# Designing a minibinder against a TNase-like protein

The target is a TNase-like domain-containing protein from Bacteria candidate phyla.

Target sequence: MALAGRASALLLPLALGLDVPPALAARLEGTVVRVVDGDTIHVKVGERVEKVRYIGVNTPEVHHPTKGEEPGGREAACVNRDLVAGRQVRLELDAQTHDRYGRVLAYVWVDGAMINAELVRLGYAQVMTIPPNVRHQALFLRLQREARAAERGLWGRAPALTEGRACK

Starting binder: MEEEFIFYGGNLEDEFLAQAPDPDGYEEDENHRIYIYNLGEDLYLVFEVEEDEDGEKFYRLRFLTREQLEEFLE

In silico complex, binder last:
Amino acid sequence: MALAGRASALLLPLALGLDVPPALAARLEGTVVRVVDGDTIHVKVGERVEKVRYIGVNTPEVHHPTKGEEPGGREAACVNRDLVAGRQVRLELDAQTHDRYGRVLAYVWVDGAMINAELVRLGYAQVMTIPPNVRHQALFLRLQREARAAERGLWGRAPALTEGRACK
Amino acid sequence: MEEEFIFYGGNLEDEFLAQAPDPDGYEEDENHRIYIYNLGEDLYLVFEVEEDEDGEKFYRLRFLTREQLEEFLE
């Protein structure tokens, strides 16, 4: 349970002294056990497996009912997997910690690099700002402008021509 | 300052609604839905869903001032 504060404002009296204590820090780290697509992973945190949705970004889907996958979905999933598969991650929460489906909403960090931001910088995710989780929105917008201007990833050439991905 | 992002395909509306709170404003016409969020400090997020004749969805995300929002809604 992520308690990133603002959505839990009415819980502050009850949770006083629980503002990111050492025990909560343990619930903010884990190991990636599955990469679902370009913006969704499963992370084992303690004994639980959490479904984690990246805040502020969206990638093309890898599963499309009529055409298989959206253009670039496999590439985005592949890049995400290359960045996070099997890795220890830290989950930075924002004002709203879970979505309607119970997924953890997080900025995901590997060794000091924010994966949400990396996907945007590489041109494999688009900014999708959703209130109230706007902490890094200005960064993401700047990175998207740069990726688009540099024609990186999905902003550039036809998908088949832009692979630098050795994903397997 | 207005910024527009166009997203293609998929269930982006469902994904957006899964994460988003109830909108502060909502407009709907035939094949066009507009979700409006007040972000504070004279900034509004506008999420727009448009369907074409074949049922394909197109999405736009805009960041508008109040003045720009009023013009957008006219």

All structures and binding effects here are computed estimates that would still need experimental testing.

## The binder's helix and sheet

Trial 1. The starting design is the first reference. Its Leu12 rests against target Asn58 and Met128, Leu45 against Thr129 and Pro131, and Leu61 against Met128. What do L12F, L45H and L61N do together?

Result: They are predicted to impair binding, and no reliable pose emerges. Lost hydrophobic contact may be responsible, but no single mutation can be blamed.

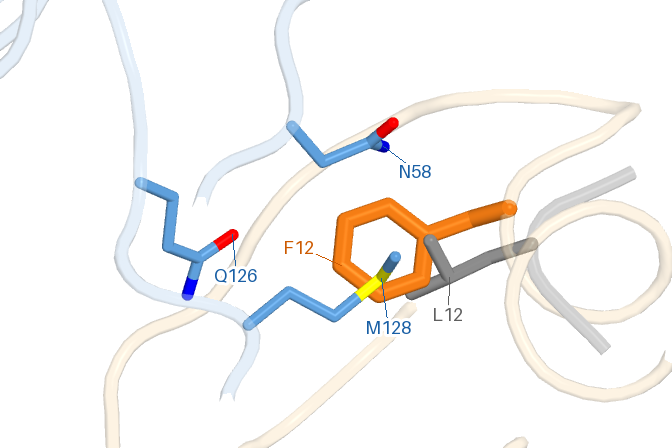
L12F beside target Asn58, Gln126 and Met128, with the old side chain gray, the new one orange and target residues blue. Here and below, any dashes link polar atoms that lie close in one sampled model; the text goes by what most predictions agree on, which may be fewer bonds.

Trial 2. Asp14, in the binder's first helix, has no lasting target contact. How does D14F fare?

Result: It is predicted to impair binding severely. The binder cannot be placed reliably, so contacts offer no explanation.

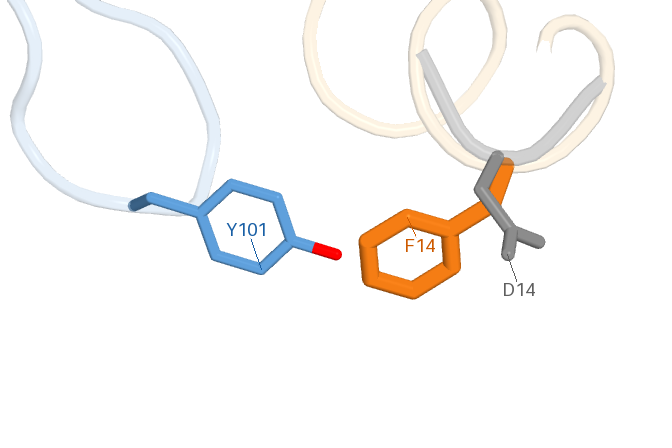
D14F overlaid on the reference pose, near target Tyr101.

Trial 3. Binder loop residue Ala20 grazes target Ile130 and Pro131. What follows from A20W?

Result: Predicted binding is greatly impaired, with no dependable pose. Tryptophan may be too bulky for this spot.

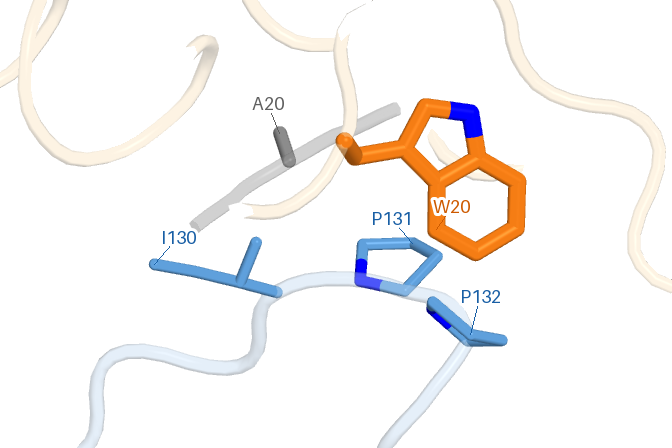
A20W with target Ile130, Pro131 and Pro132.

Trial 4. In the binder's sheet, Phe5 brushes target Gln144 and Leu61 lies against target Met128. What happens with F5Q and L61Q?

Result: The pair is predicted to improve binding greatly, and this design becomes the reference. Gln5 hydrogen-bonds to Gln144, while Gln61 keeps the Met128 contact and hydrogen-bonds to the backbone of target Thr129. Binder Asp54 also gains a salt bridge to target Lys67. The amides probably satisfy polar groups that the old side chains could not, though their shares cannot be separated.

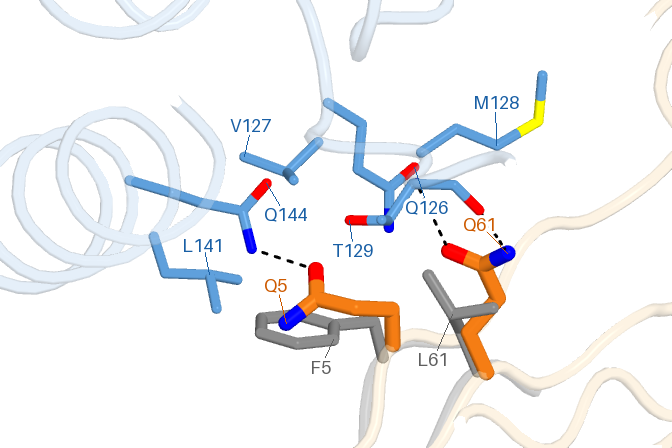
F5Q and L61Q among target Met128, Thr129, Leu141 and Gln144.

## The helix and the loop after it

Trial 5. Binder Glu15 forms salt bridges with target Arg53 and Arg103, close to the like-charged Asp99. Binder Ala18 makes a backbone hydrogen bond with target Arg100 and touches Tyr101, while binder Pro21 meets target Pro131. How do E15D, A18N and P21L compare?

Result: Together they are predicted to impair binding sharply. Asp15 trades its salt bridges for a hydrogen bond to Tyr101, Asn18 touches Arg100 without the backbone bond, and Leu21 shifts to target Pro132. Binder Leu17 also loses its backbone bond to Arg100. Aspartate may be too short to reach the arginines, but its effect is not isolated.

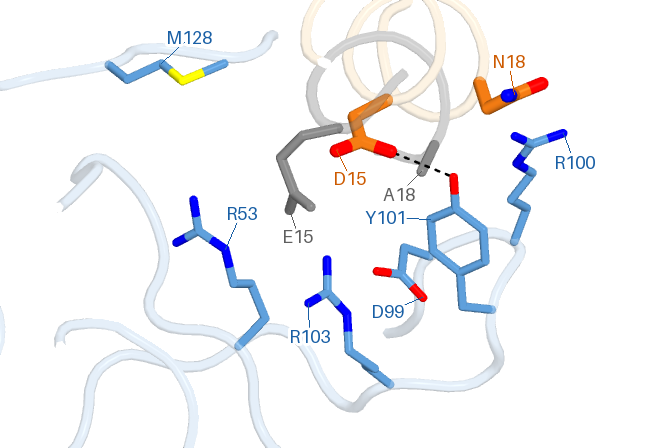
A18N and E15D with target Arg53, Arg100, Tyr101 and Arg103.

Trial 6. Binder Pro21 sits against target Pro131. What does P21S do alone?

Result: This mutation is predicted to improve binding and joins the reference. Ser21 makes a backbone-to-backbone hydrogen bond with Pro131, and binder Leu45 gains contact with target Thr129, although the binder's Asp54 salt bridge disappears. Serine has the backbone NH that proline lacks, which likely explains the gain.

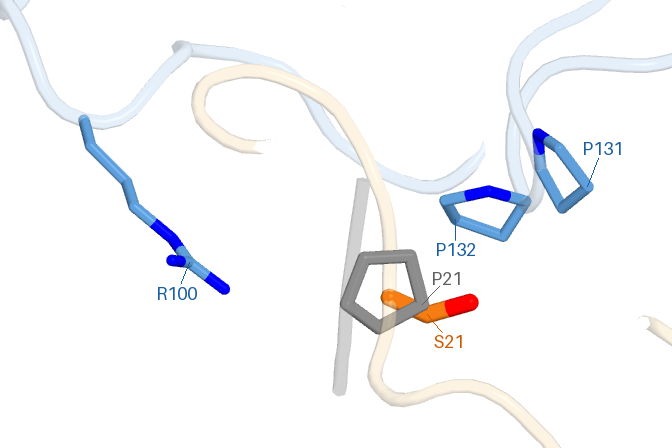
P21S near target Arg100, Pro131 and Pro132.

## Across the sheet and helix

Trial 7. Leu43, on the binder's fourth strand, makes no consistent target contact. Does L43E matter?

Result: Predicted binding is about the same, so the reference stays. Glu43 only skims target Gln137, probably too lightly to count.

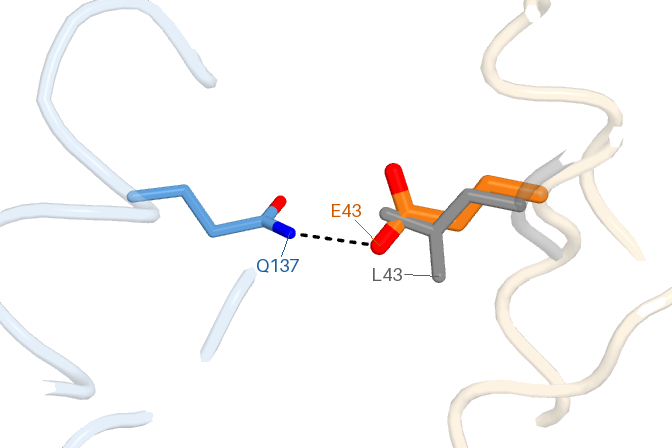
L43E beside target Gln137.

Trial 8. In the binder's sheet, Phe63 contacts target Thr129, Gln137 and Leu141, while Ile36 and Glu50 have no regular target partner. What comes of I36V, E50Q and F63L?

Result: The combination is predicted to improve binding, and all three carry forward. Val36 and Gln50 remain off the interface, and Leu63 only brushes Leu141. These contacts do not explain the gain.

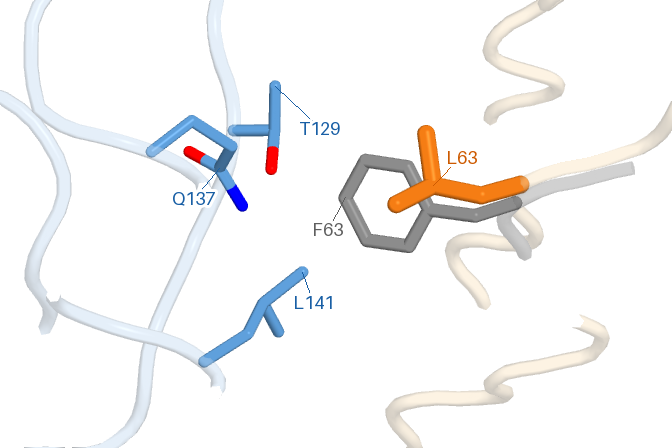
F63L with target Thr129, Gln137 and Leu141.

Trial 9. Binder Gln19 has a backbone hydrogen bond with target Gln96 and nestles against Leu105 and Ile130. Binder Leu12 now grazes target Asn58 and Met128, and binder Leu39 meets target Pro131. What about L12E, Q19S and L39H?

Result: They are predicted to impair binding heavily, leaving the pose uncertain. Serine's short reach and the replacement of two leucines by polar residues could each contribute.

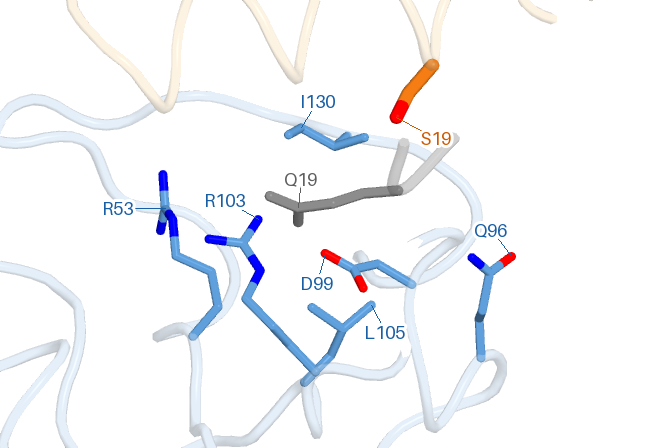
Q19S overlaid on the reference pose, near target Gln96, Leu105 and Ile130.

Trial 10. Binder Leu12 lightly contacts target Asn58 and Met128, and binder Glu27, on the second strand, lies off the interface. What do L12I and E27I change?

Result: Modelled binding hardly moves, and neither is kept. Ile12 makes the same light contacts and Ile27 finds no partner. A new salt bridge from binder Glu56 to target Lys67 brings no evident benefit.

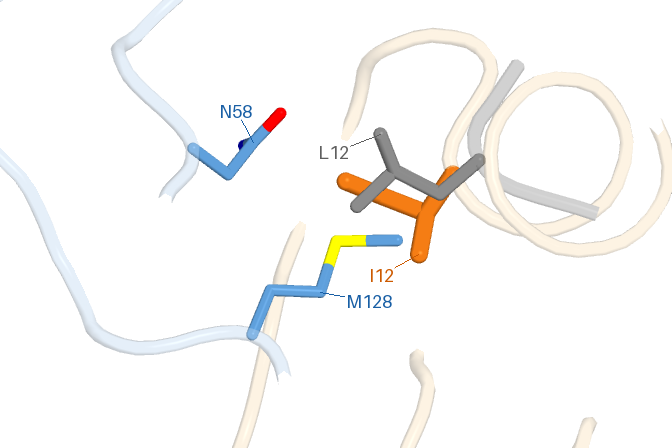
L12I with target Asn58 and Met128.

Trial 11. Leu45, on the binder's fourth strand, lies against target Thr129 and Pro131. How does L45N fare?

Result: It is predicted to impair binding strongly. Asn45 keeps Pro131 but loses Thr129, and target Met128 now touches binder Phe47 and loses binder Gln61. Leucine probably covers the threonine methyl group and proline ring better than a polar amide can.

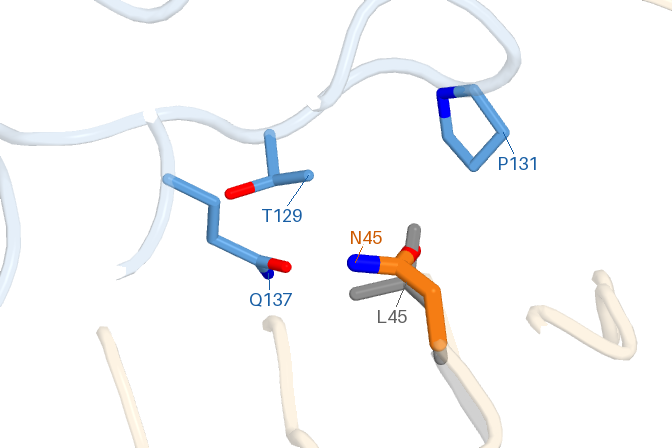
L45N near target Thr129, Pro131 and Gln137.

## Around target Tyr101 and Met128

Trial 12. In the current reference, binder Asp14 just reaches target Tyr101. What does D14I do?

Result: Predicted binding is severely impaired, and no trustworthy pose appears. As with phenylalanine, a hydrophobic residue may be unable to replace aspartate's charge or its role in the helix.

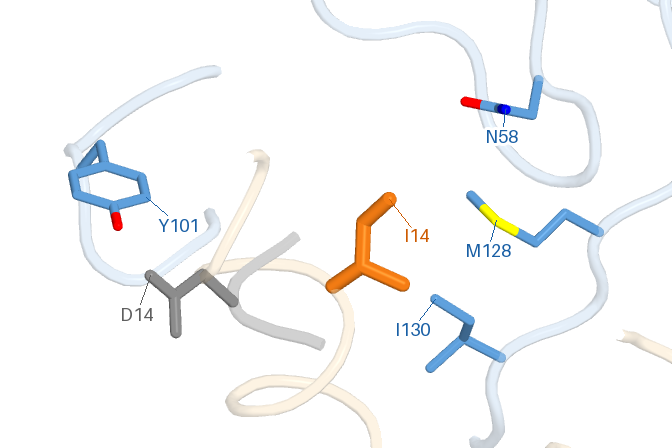
D14I with target Asn58, Tyr101, Met128 and Ile130.

Trial 13. Binder Leu12 skims target Asn58 and Met128. What is the effect of L12I by itself?

Result: It is predicted to leave binding essentially unchanged, and the reference stands. Ile12 brushes the same residues, suggesting that so light a contact suits either isomer.

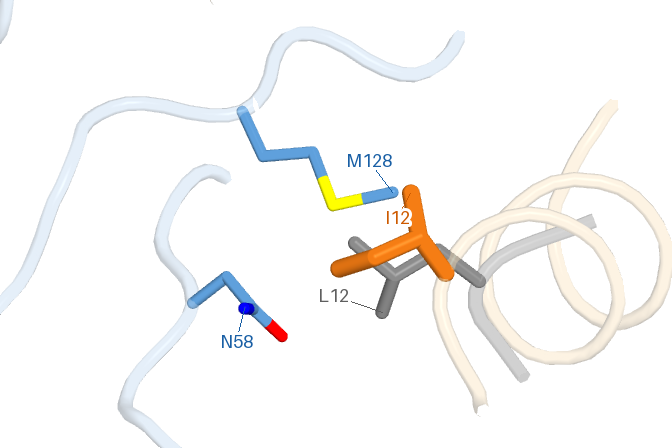
L12I beside target Asn58 and Met128.

Trial 14. Binder Gln5 hydrogen-bonds to target Gln144, and Phe16 in the binder's helix rests on target Met128, Ile130 and Pro131. What happens with Q5R and F16Y?

Result: The pair is predicted to impair binding. Arg5 leaves Gln144 to touch target Val127 and Leu141 and hydrogen-bond to Thr129. Tyr16 loses Pro131 and bonds to the Thr129 backbone. The new bonds apparently fail to repay the lost contacts, though either mutation could be responsible.

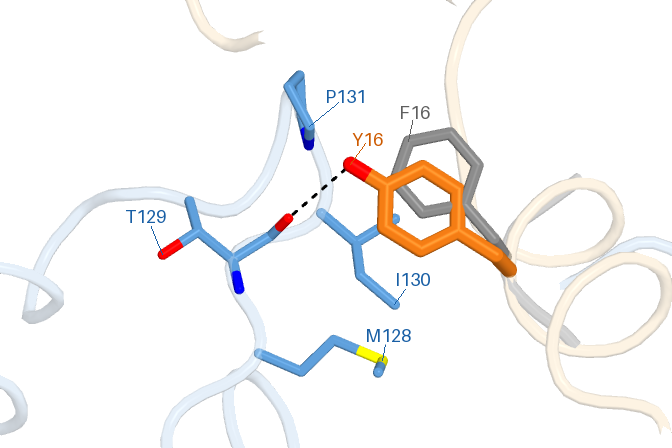
F16Y among target Met128, Thr129, Ile130 and Pro131.

Trial 15. Binder Asp14 has only a glancing contact with target Tyr101. How does D14L compare?

Result: The mutation is predicted to impair binding greatly, with the pose unresolved. Leucine suits helices well, so poor helix formation is an unlikely common cause of the losses here.

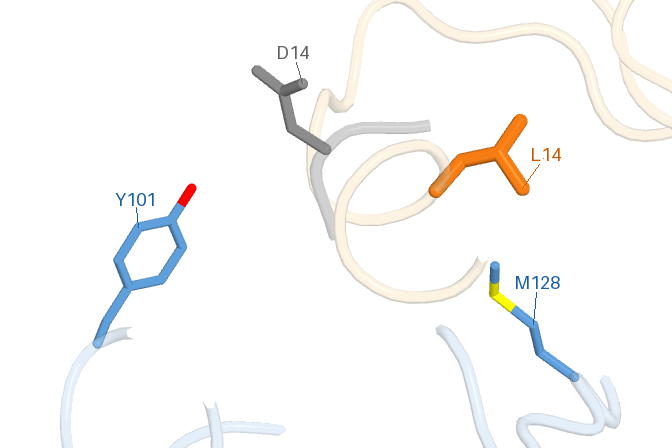
D14L overlaid on the reference pose, near target Tyr101 and Met128.

## The interface rim and beyond

Trial 16. Asp29, on the binder's second strand, has no stable target contact. What does D29E do?

Result: Computed binding stays level, and the mutation is not kept. Glu29 retains the charge and remains off the interface, which probably explains this.

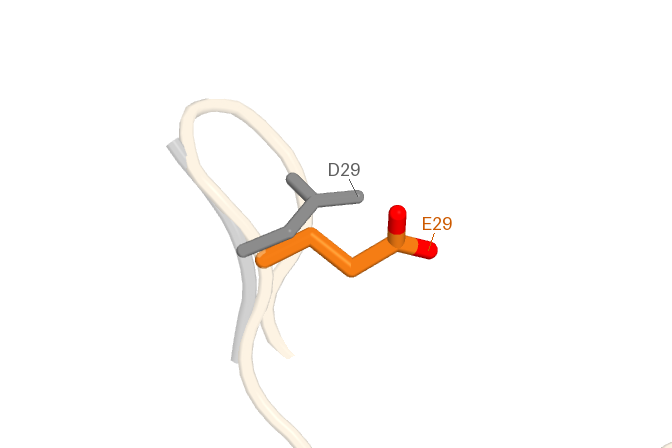
D29E, with no target residue close enough to draw.

Trial 17. Phe58, on the binder's fifth strand, also lacks a target partner. What follows from F58I?

Result: Little change in binding is predicted, so the reference holds. Ile58 finds no partner either, and the ring seems dispensable.

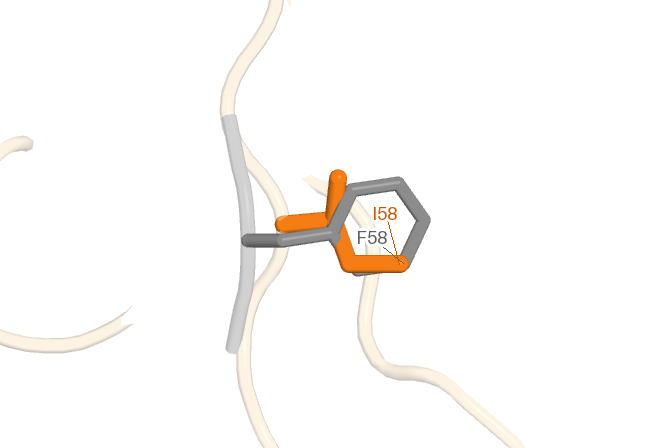
F58I, with no target residue near enough to show.

Trial 18. Binder Asp14 grazes target Tyr101. What happens with D14M, which introduces a flexible side chain?

Result: It is predicted to impair binding severely, and the binder has no reliable placement. Four differently shaped hydrophobic residues fare alike, suggesting a need for polarity or charge that the direct contacts do not explain.

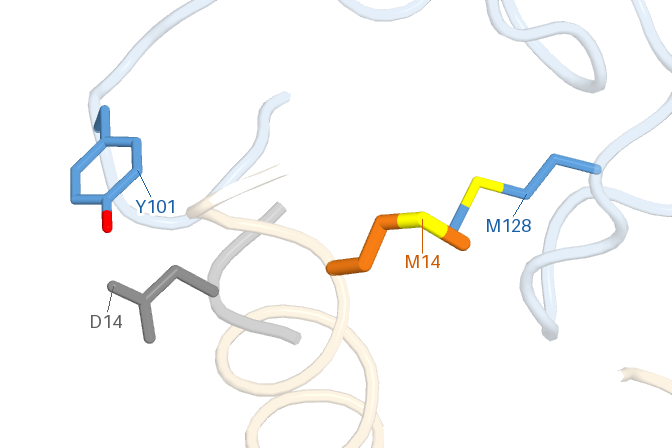
D14M overlaid on the reference pose, near target Tyr101 and Met128.

## The interface as a whole

The best design comes from trial 8 and carries F5Q, P21S, I36V, E50Q, L61Q and F63L. Together these are predicted to improve binding greatly over the start.

Final binder: MEEEQIFYGGNLEDEFLAQASDPDGYEEDENHRIYVYNLGEDLYLVFEVQEDEDGEKFYRQRLLTREQLEEFLE

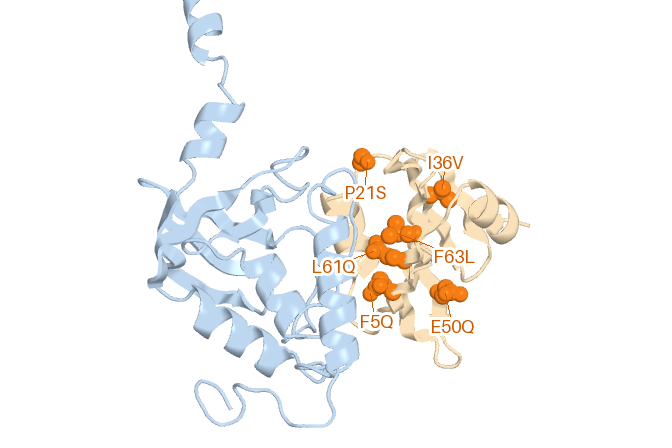
The final complex, with the target pale blue, the binder pale orange and side chains that differ from the start as orange spheres.

The predictions favor a binder that covers the target's Met128 to Pro131 stretch with aromatic and aliphatic side chains: Phe7, Phe16, Tyr37, Leu39 and Leu45. Around that patch, binder Glu15 pairs with target Arg53 and Arg103, and binder Glu3 with target Arg145. Glutamines at binder positions 5 and 61, favored as a pair, hydrogen-bond to target Gln144 and Thr129. Backbone hydrogen bonds involve binder Ile6, Ala18, Gln19 and Ser21, with serine preferred over proline at 21.

The predictions also favor keeping binder Asp14, despite its slight contact, and avoiding hydrophobic residues there, tryptophan at 20 and asparagine at 45. Shorter side chains at 15 and 19, and Arg5 with Tyr16, are disfavored too, though they are tested only in combinations. Binder positions 12, 29, 43 and 58 accept the single mutations tried with little predicted effect.